# Side-chain replacements in a nanobody against RnfG

The target was the electron transport complex protein RnfG from Bacteroidales, possibly a single domain of it: MPEKKEITICLGSSCFARGNKKTLQVIQKFIQDHNLEQHVFFHGGHCFGHCEKAPILRINKRIYEQVDSLNVIDILSDEFEGYY

The starting binder was this nanobody (VHH): QVQLVESGGGLVQSGDSLRLSCTASGRLSDFLHVGWYRQAPGKRRELVADIGIFGNTRYADSVKGRFTISRDNTKDTVYLQMNSLKPEDTAVYYCNAVSLETLEEYWGKGTQVTVSS

The two are predicted to dock like this:
């Protein structure tokens, strides 16, 4: 059974300031389109100490920096390789 | 502005059950996650349980098997069923939610749970 992944978005003005709505929508759509809901816990968390490299996305123990609506697709495709 | 209102706290004996409710002023589907934190005097606020937009749940190790989080979107309410309560569960329990659209964090005012031995 594939590993469940915890996807954490850093909450805070310097990380995902003003709610990076487009990136969130892309993540949500990716999970829904590939039927990954049962493999994912998607939530917000507080600053990970990387605010100068925001926006920050954490998937399990891996930290991704300067995440936007375009590069997040590549991140998700790599992370969920073999899940769909 | 979202408001979260907790209810269901109280004084109970060790081994008893209690159900907390958190009602949101908006729709629950508008949140990335909704959950419960607790804070005992002199301790840090700690996660108890939360439930995400896809229905997946997360629990602190100290409550696994005893507590169950659930939601009712028709009532915009999240529940925490607390079974087999212990004196160490005594704390103020806070509802917490994060808006999906804005990523703003909201906290309730808290409800006291006291478990006597």
């Amino acid at each position: 059974m594939p590993e469940k992944k915890e996807i954490t978005i850093c909450l805070g003005s310097s990380c995902f300031a003003r709610g990076n709505k487009k990136t969130l929508q892309v993540i949500q759509k990716f999970i829904q389109d590939h039927n990954l809901e049962q493999h994912v816990f998607f939530h917000g968390g507080h600053c990970f100490g990387h605010c100068e490299k925001a926006p920050i996305l954490r998937i399990n123990k891996r930290i991704y920096e300067q995440v936007d609506s375009l590069n997040v697709i590549d991140i998700l495709s790599d992370e969920f390789e073999g899940y769909y | 502005q979202v408001q979260l209102v907790e209810s269901g706290g109280g004084l109970v004996q060790s081994g008893d059950s209690l159900r907390l409710s958190c009602t949101a002023s908006g729709r629950l589907s508008d949140f990335l996650h909704v959950g419960w934190y607790r804070q005992a005097p002199g301790k840090r606020r700690e996660l108890v349980a939360d439930i995400g937009i896809f229905g997946n749940t997360r629990y602190a190790d100290s409550v696994k098997g005893r507590f169950t989080i659930s939601r009712d979107n028709t009532k915009d309410t999240v529940y925490l069923q607390m079974n087999s309560l212990k004196p160490e569960d005594t704390a103020v329990y806070y509802c917490n939610a994060v808006s999906l659209e804005t990523l703003e964090e909201y906290w309730g005012k808290g409800t006291q749970v006291t478990v006597s031995s």

Residues are numbered sequentially along each chain, not by an antibody convention. Every structure and effect on binding described here is a model's presumably reasonable guess, and none was measured.

The site comprised a target strand running from V40 to G44, a helix bearing K21, L24, Q28, I31 and Q32, and nearby loops. The nanobody's CDR1 lay against the strand, CDR2 spanned strand and helix, and CDR3 reached the helix and the loop residues L11 and H46. Each candidate was made from the best design so far, called the parent, and compared with it.

1. The first candidate carried R58Y in CDR2. The arginine had formed a salt bridge with target E6, rested against F41 and H43, and hydrogen-bonded to H43. Predicted affinity was lower, so the starting design remained the parent. The model could not place the candidate reliably, leaving its contacts unknown. A rigid ring may have fitted poorly where a flexible, charged chain had lain.

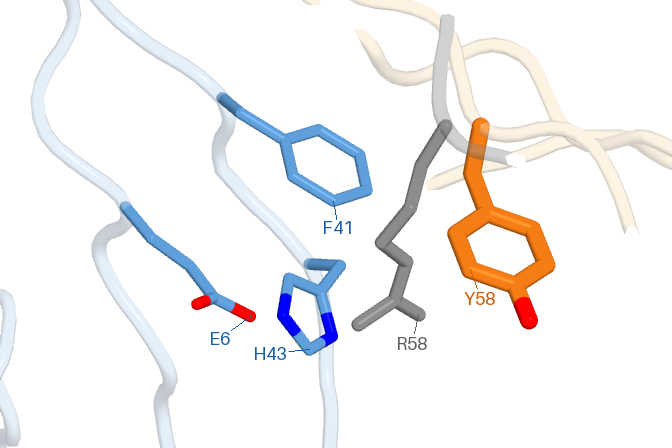
R58Y is shown with target E6, F41 and H43; in the close-ups, old side chains are gray, new ones orange and target residues blue. The close-ups each come from a single predicted structure, whose polar contacts are dashed; a bond that most other predictions lack is treated as absent in the text.

2. I51M and I53L in CDR2 were combined with L103K in CDR3. I51 had grazed target F41, I53 had leaned on Q28, and L103 had sat against L11, F16 and L24. The combination ranked worse, and no dependable pose emerged. Putting a charged lysine among greasy target side chains was a plausible cost, though its effect could not be separated from the others.

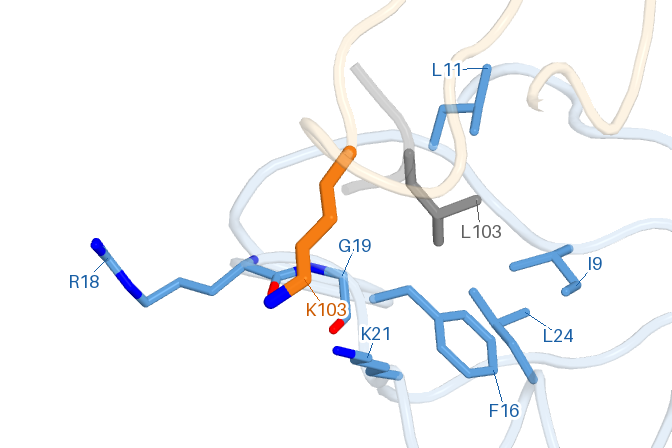
L103K is shown near target L11, F16 and L24, with the candidate overlaid on the parent's pose.

3. F54V replaced a CDR2 ring that had lain between the target's helix and strand, touching Q28, I31, Q32, E37, V40 and F42. This was predicted to impair binding, and the nanobody's position became uncertain. Valine is hydrophobic too, but it was probably too short to span that surface.

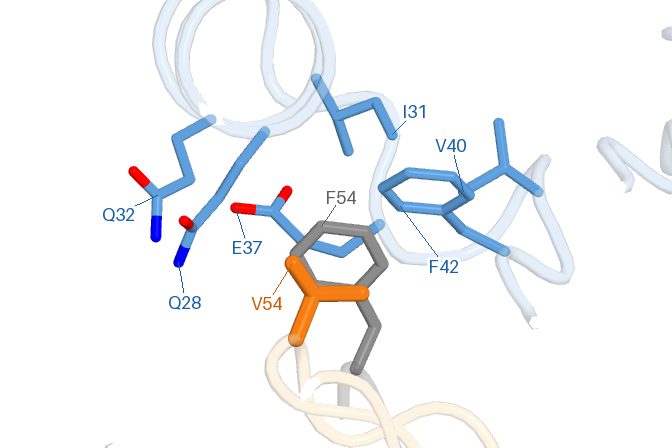
F54V is shown among target Q28, I31, Q32, E37, V40 and F42.

4. L103F enlarged the CDR3 leucine that had nestled against target L11, F16 and L24. The replacement was predicted to be deleterious and gave no trustworthy arrangement of the complex. Since both side chains are nonpolar, the result suggested that shape mattered, with a flat ring fitting less well than a branched chain.

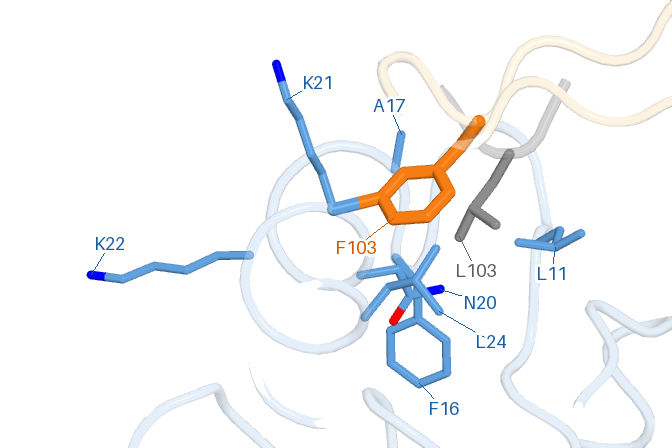
L103F is shown beside target L11, F16, N20, K21 and L24.

5. G52F put a large side chain on a CDR2 glycine that had only brushed target F41. The candidate ranked worse, with no settled pose. There may have been no room for a ring, or the loop may have needed the backbone angles that glycine allows.

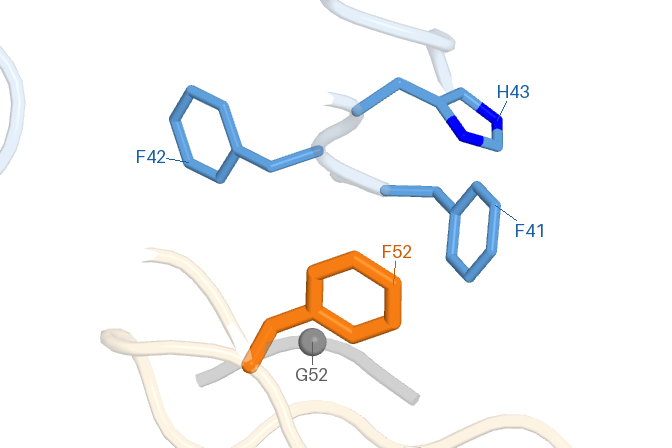
G52F is shown next to target F41, F42 and H43.

6. T57V exchanged a hydroxyl for a methyl group at a CDR2 position in marginal contact with target F41. It was predicted to be neutral and was not carried forward. The valine made no lasting contact with the target, so this small change probably lay outside the working interface.

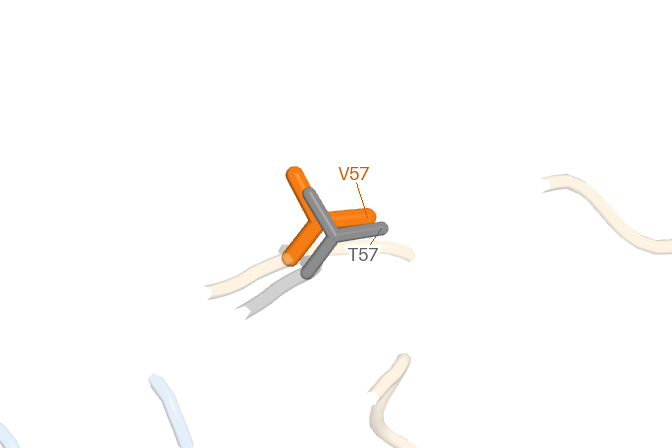
T57V is shown with no target residue near enough to draw.

7. F54Q placed a polar amide where the binder's phenylalanine had covered target I31, V40 and F42 and their polar neighbours. Predicted affinity fell, and the model found no convincing pose. Taken with F54V, this suggested that neither a small nonpolar group nor a longer polar one could stand in for a broad ring.

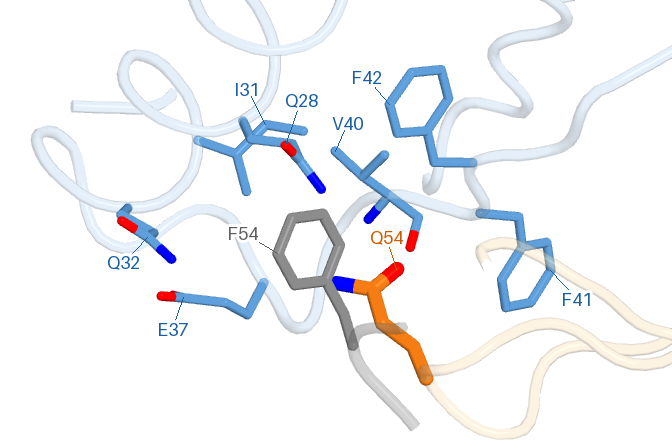
F54Q is shown with target Q28, I31, Q32, E37, V40 and F42.

8. The next candidate combined I51R, L103I and E105N. In the parent, I51 had skimmed target F41, L103 had met the patch around L11 and L24, and E105 in CDR3 had hydrogen-bonded to H46. The set was predicted to be damaging, and its docking was unresolved. An added charge, altered branching or the loss of the glutamate's reach could each have contributed.

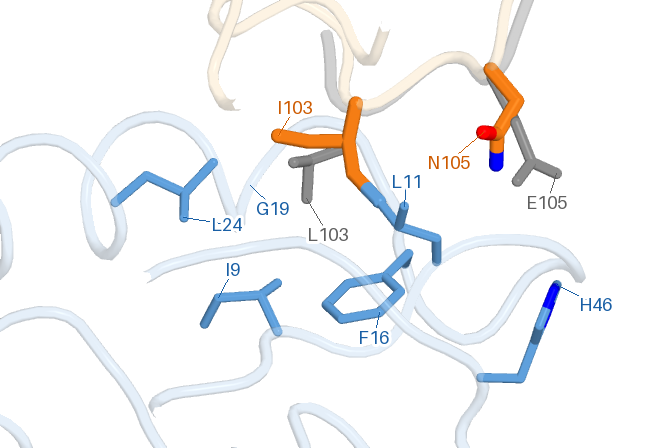
L103I and E105N are shown near target L11, F16, L24 and H46.

9. L32T and H33T in CDR1 came with E105S. L32 had pressed against target F42 and H43, H33 had touched H43 and hydrogen-bonded to the G44 backbone, and E105 had bonded to H46. This candidate ranked worse and could not be positioned with confidence. All the new side chains were shorter and may have fallen short of their partners.

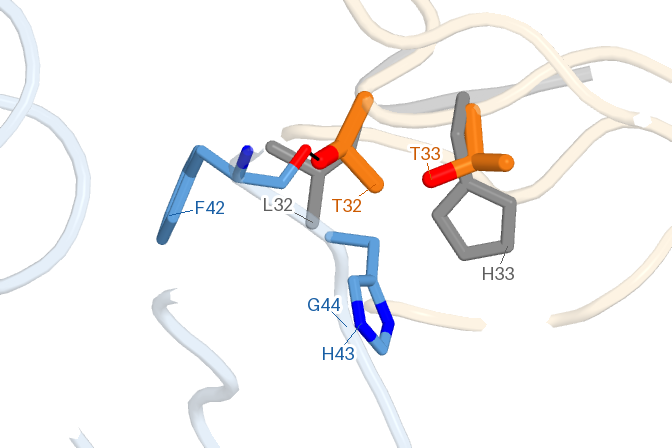
L32T and H33T are shown along target F42, H43 and G44.

10. D50P and I51S in CDR2 were joined by E105T. D50 had rested on target F41, I51 had scarcely reached it, and E105 had been paired with H46. Together they were predicted to impair binding, leaving no reliable contacts to inspect. Proline removes a backbone hydrogen-bond donor and might have distorted the base of CDR2, although it was not tested alone.

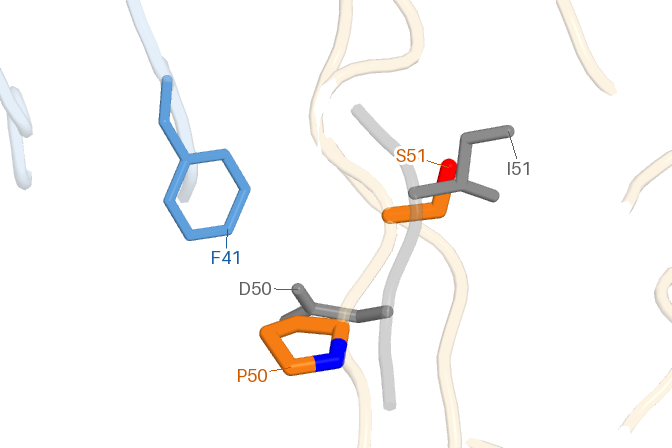
D50P and I51S are shown beside target F41.

11. D50Y, G52W and E101W introduced aromatic rings. D50 had lain against target F41, G52 had just grazed it, and E101 in CDR3 had touched K21. Predicted affinity was far lower, and the pose was indeterminate. The added bulk may have crowded the interface, while tryptophan also removed a negative charge beside the target's lysine.

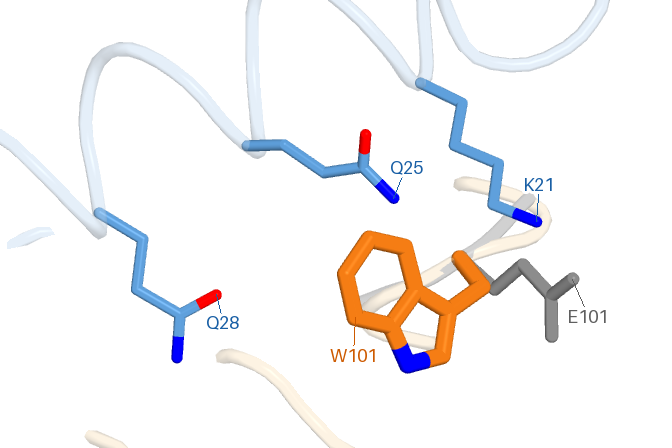
E101W is shown near target K21, Q25 and Q28, with the candidate overlaid on the parent's pose.

12. G52L, R58S and L103Y were tried together. G52 had been at the edge of target F41, R58 had engaged E6, F41 and H43, and L103 had contacted L11, F16 and L24. The candidate ranked far worse and lacked a credible pose. This echoed the single replacements that added bulk at binder positions 52 and 103, but the share of each remained unknown.

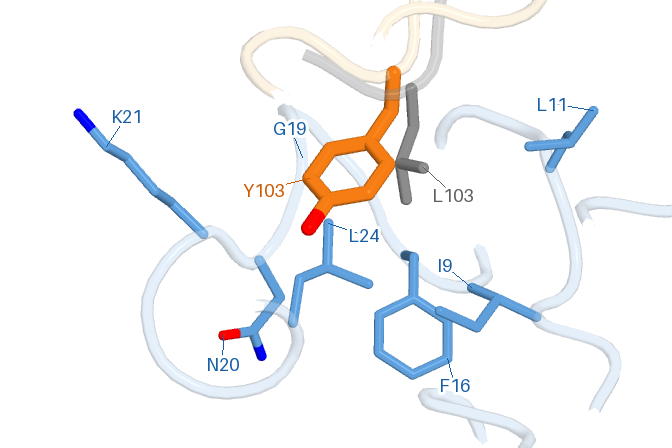
L103Y is shown near target L11, F16, N20 and L24, with the candidate overlaid on the parent's pose.

13. N56A in CDR2 accompanied R58S and L103K. N56 had lain on target F41, R58 had reached across E6, F41 and H43, and L103 had occupied the nonpolar patch. The combination was predicted to be deleterious, again without a clear placement. Lysine on that patch was a suspect shared with candidate 2, though neither candidate isolated it.

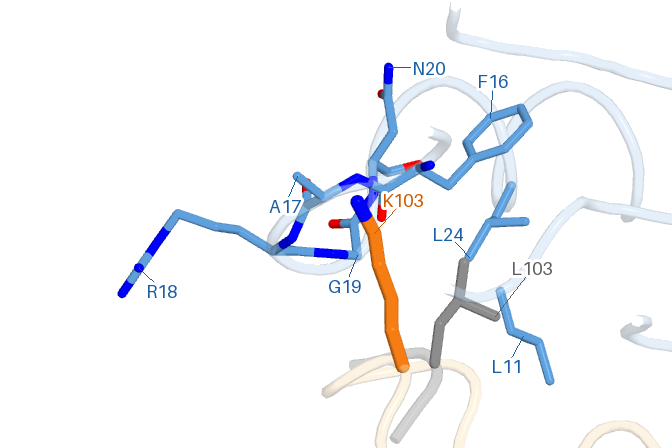
L103K is shown near target L11, F16 and L24, with the candidate overlaid on the parent's pose.

14. H33N changed the CDR1 histidine that had rested against target H43 and hydrogen-bonded to the G44 backbone. It was predicted to improve binding, and this candidate became the parent. The asparagine kept both interactions. Elsewhere, binder N56 gained contact with target V40, while R58 no longer lay against H43. The contacts did not clearly explain the gain, but a compact amide may have let the nanobody settle more comfortably on the strand.

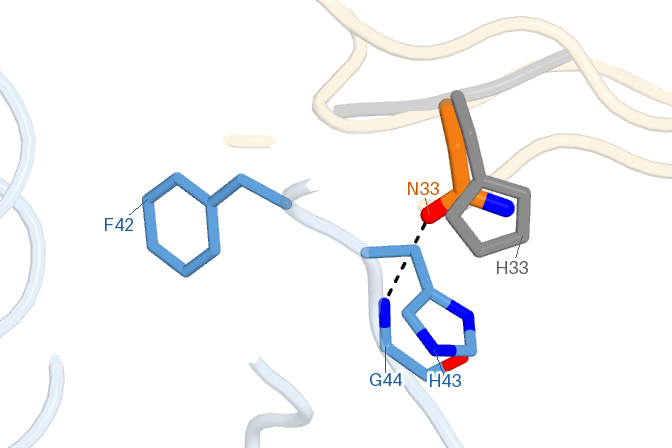
H33N is shown with target F42, H43 and G44.

15. F54Y and N56G were made in the H33N parent. F54 had bridged the target's helix and strand, and N56 had by then been touching V40 and F41 and hydrogen-bonding to the backbones of E37 and V40. Predicted affinity was higher, and both replacements were carried forward. Y54 kept the contacts with target I31, E37, V40 and F42, dropped that with Q32, and hydrogen-bonded to Q28. G56 only brushed K4, V40 and F41, while binder D50 gained a hydrogen bond to H43. Tyrosine plausibly suited a nonpolar surface with a polar rim, and glycine may have relaxed the loop, but neither could be credited alone.

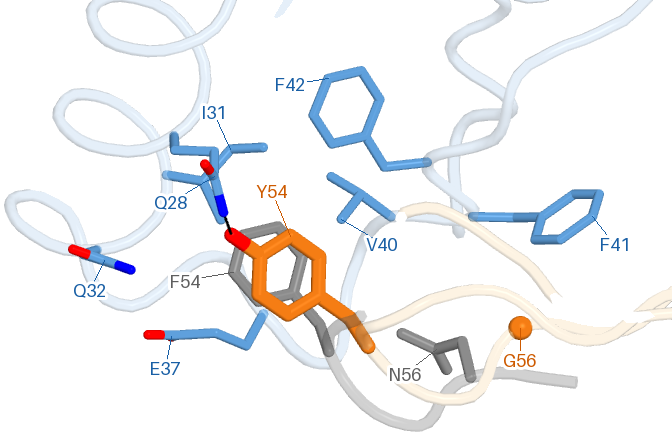
F54Y and N56G are shown with target Q28, I31, E37, V40, F41 and F42.

16. N33S was paired with Y54H. N33 had held target H43 and the G44 backbone, while Y54 had bonded to Q28 and covered I31, E37, V40 and F42. The pair was predicted to be severely damaging, and the parent was kept. No reliable pose was found. Serine may have been too short for the backbone bond, and histidine too small and polar for the surface beneath the ring.

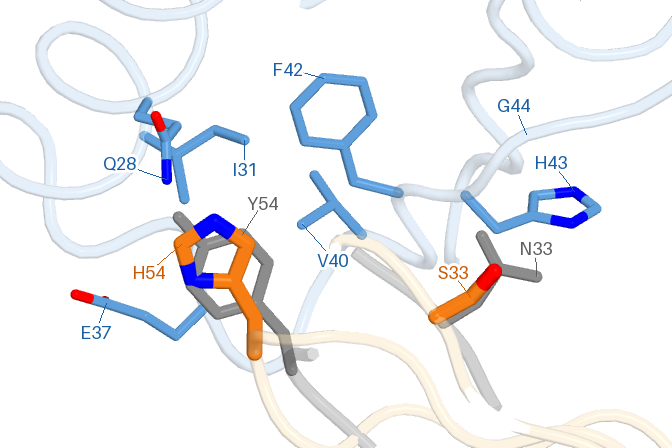
Y54H and N33S are shown with target Q28, I31, V40, F42, H43 and G44.

17. E101D shortened the CDR3 glutamate, which in this parent touched target K21 and formed a salt bridge with it. The candidate ranked about the same, so the parent stood. Aspartate preserved both the contact and the salt bridge, suggesting that either length of acid could reach the flexible lysine.

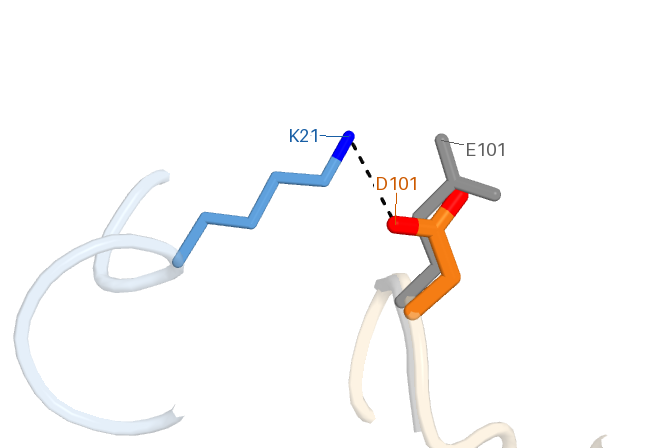
E101D is shown beside target K21.

18. R58G was combined with E101D and T102S in CDR3. At this stage R58 had only been resting on target F41, E101 had been paired with K21, and T102 had made no persistent contact. The set was predicted to be beneficial and became the parent. G58 barely reached F41, and S102 still had no steady partner. D101 kept the salt bridge and added a hydrogen bond to K21 involving the backbone, while binder L103 gained contact with target N20. Since E101D alone had been neutral in the model, the gain probably required at least one of its companions. The arginine had already lost its polar contacts, which may have made it dispensable.

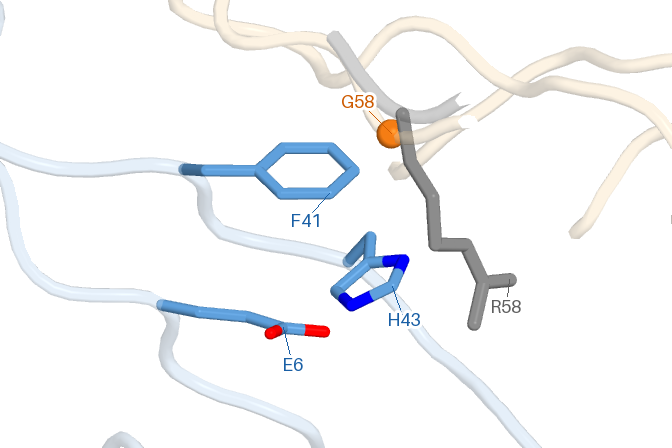
R58G is shown with target E6, F41 and H43.

19. I51Y, G56F and T57W placed large rings in CDR2. I51 and T57 had only grazed target F41, and G56 had lightly touched K4, V40 and F41. Predicted affinity was much lower, and the replacements were dropped. F56 lay against target K4, Q38, V40 and F41, whereas Y51 found no steady partner and W57 hardly met F41. These contacts did not explain the loss, although the bulk may have strained the loop. More contact at one position did not guarantee a better prediction.

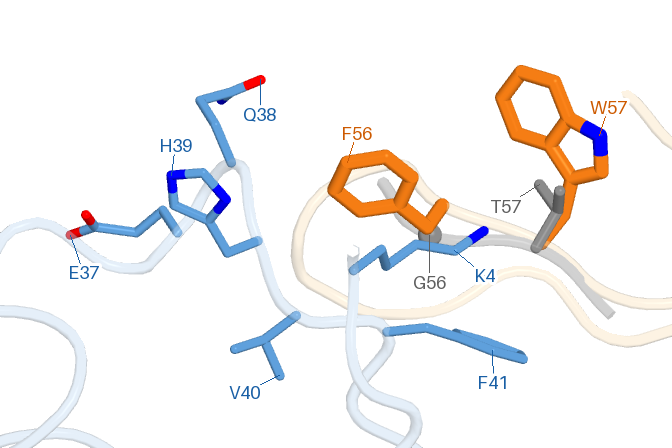
G56F and T57W are shown near target K4, Q38, V40 and F41.

The best design overall was candidate 18, carrying H33N, F54Y, N56G, R58G, E101D and T102S: QVQLVESGGGLVQSGDSLRLSCTASGRLSDFLNVGWYRQAPGKRRELVADIGIYGGTGYADSVKGRFTISRDNTKDTVYLQMNSLKPEDTAVYYCNAVSLDSLEEYWGKGTQVTVSS

It ranked far better than the starting design, and its interface was predicted with confidence.

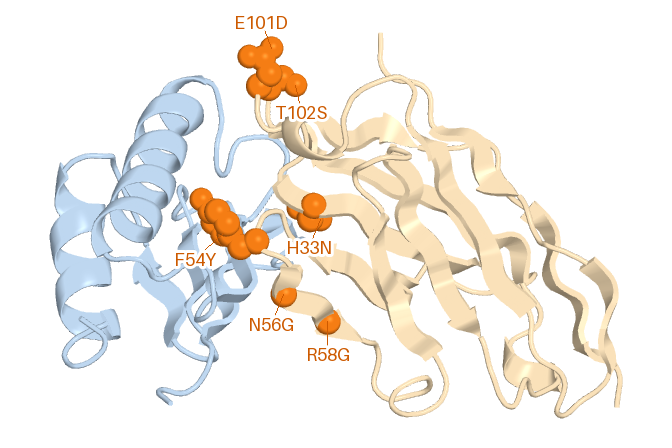
The whole final complex is shown with the target in pale blue, the binder in pale orange and the side chains that differ from the start as orange spheres.

Along the target's strand, the predictions favored compact side chains with well-placed polar groups. Binder L32 lay on target F42 and H43, N33 touched H43 and bonded to the G44 backbone, and D50 rested on F41 while bonding to H43. Between strand and helix, they favored phenylalanine or tyrosine at binder position 54, covering target I31, E37, V40 and F42. The tyrosine's bond to Q28 was absent from the final model, so the ring appeared to be the more dependable feature.

In CDR3, the favored design offered aliphatic side chains, with V98 on target L11, L100 on L24 and Q28, and L103 on N20 and L24. Acids completed the interface, with either aspartate or glutamate at position 101 facing target K21, and E105 bonding to H46.

The predictions argued against valine or glutamine at binder position 54 and against aromatic rings at 52, 58 and 103. With less certainty, because the replacements came in groups, they also disfavored lysine at 103, shortening E105, serine or threonine at 33, and crowding CDR2 with large rings. Glycines at 56 and 58 belonged to the favored design, which kept that part of the loop lean beside target F41.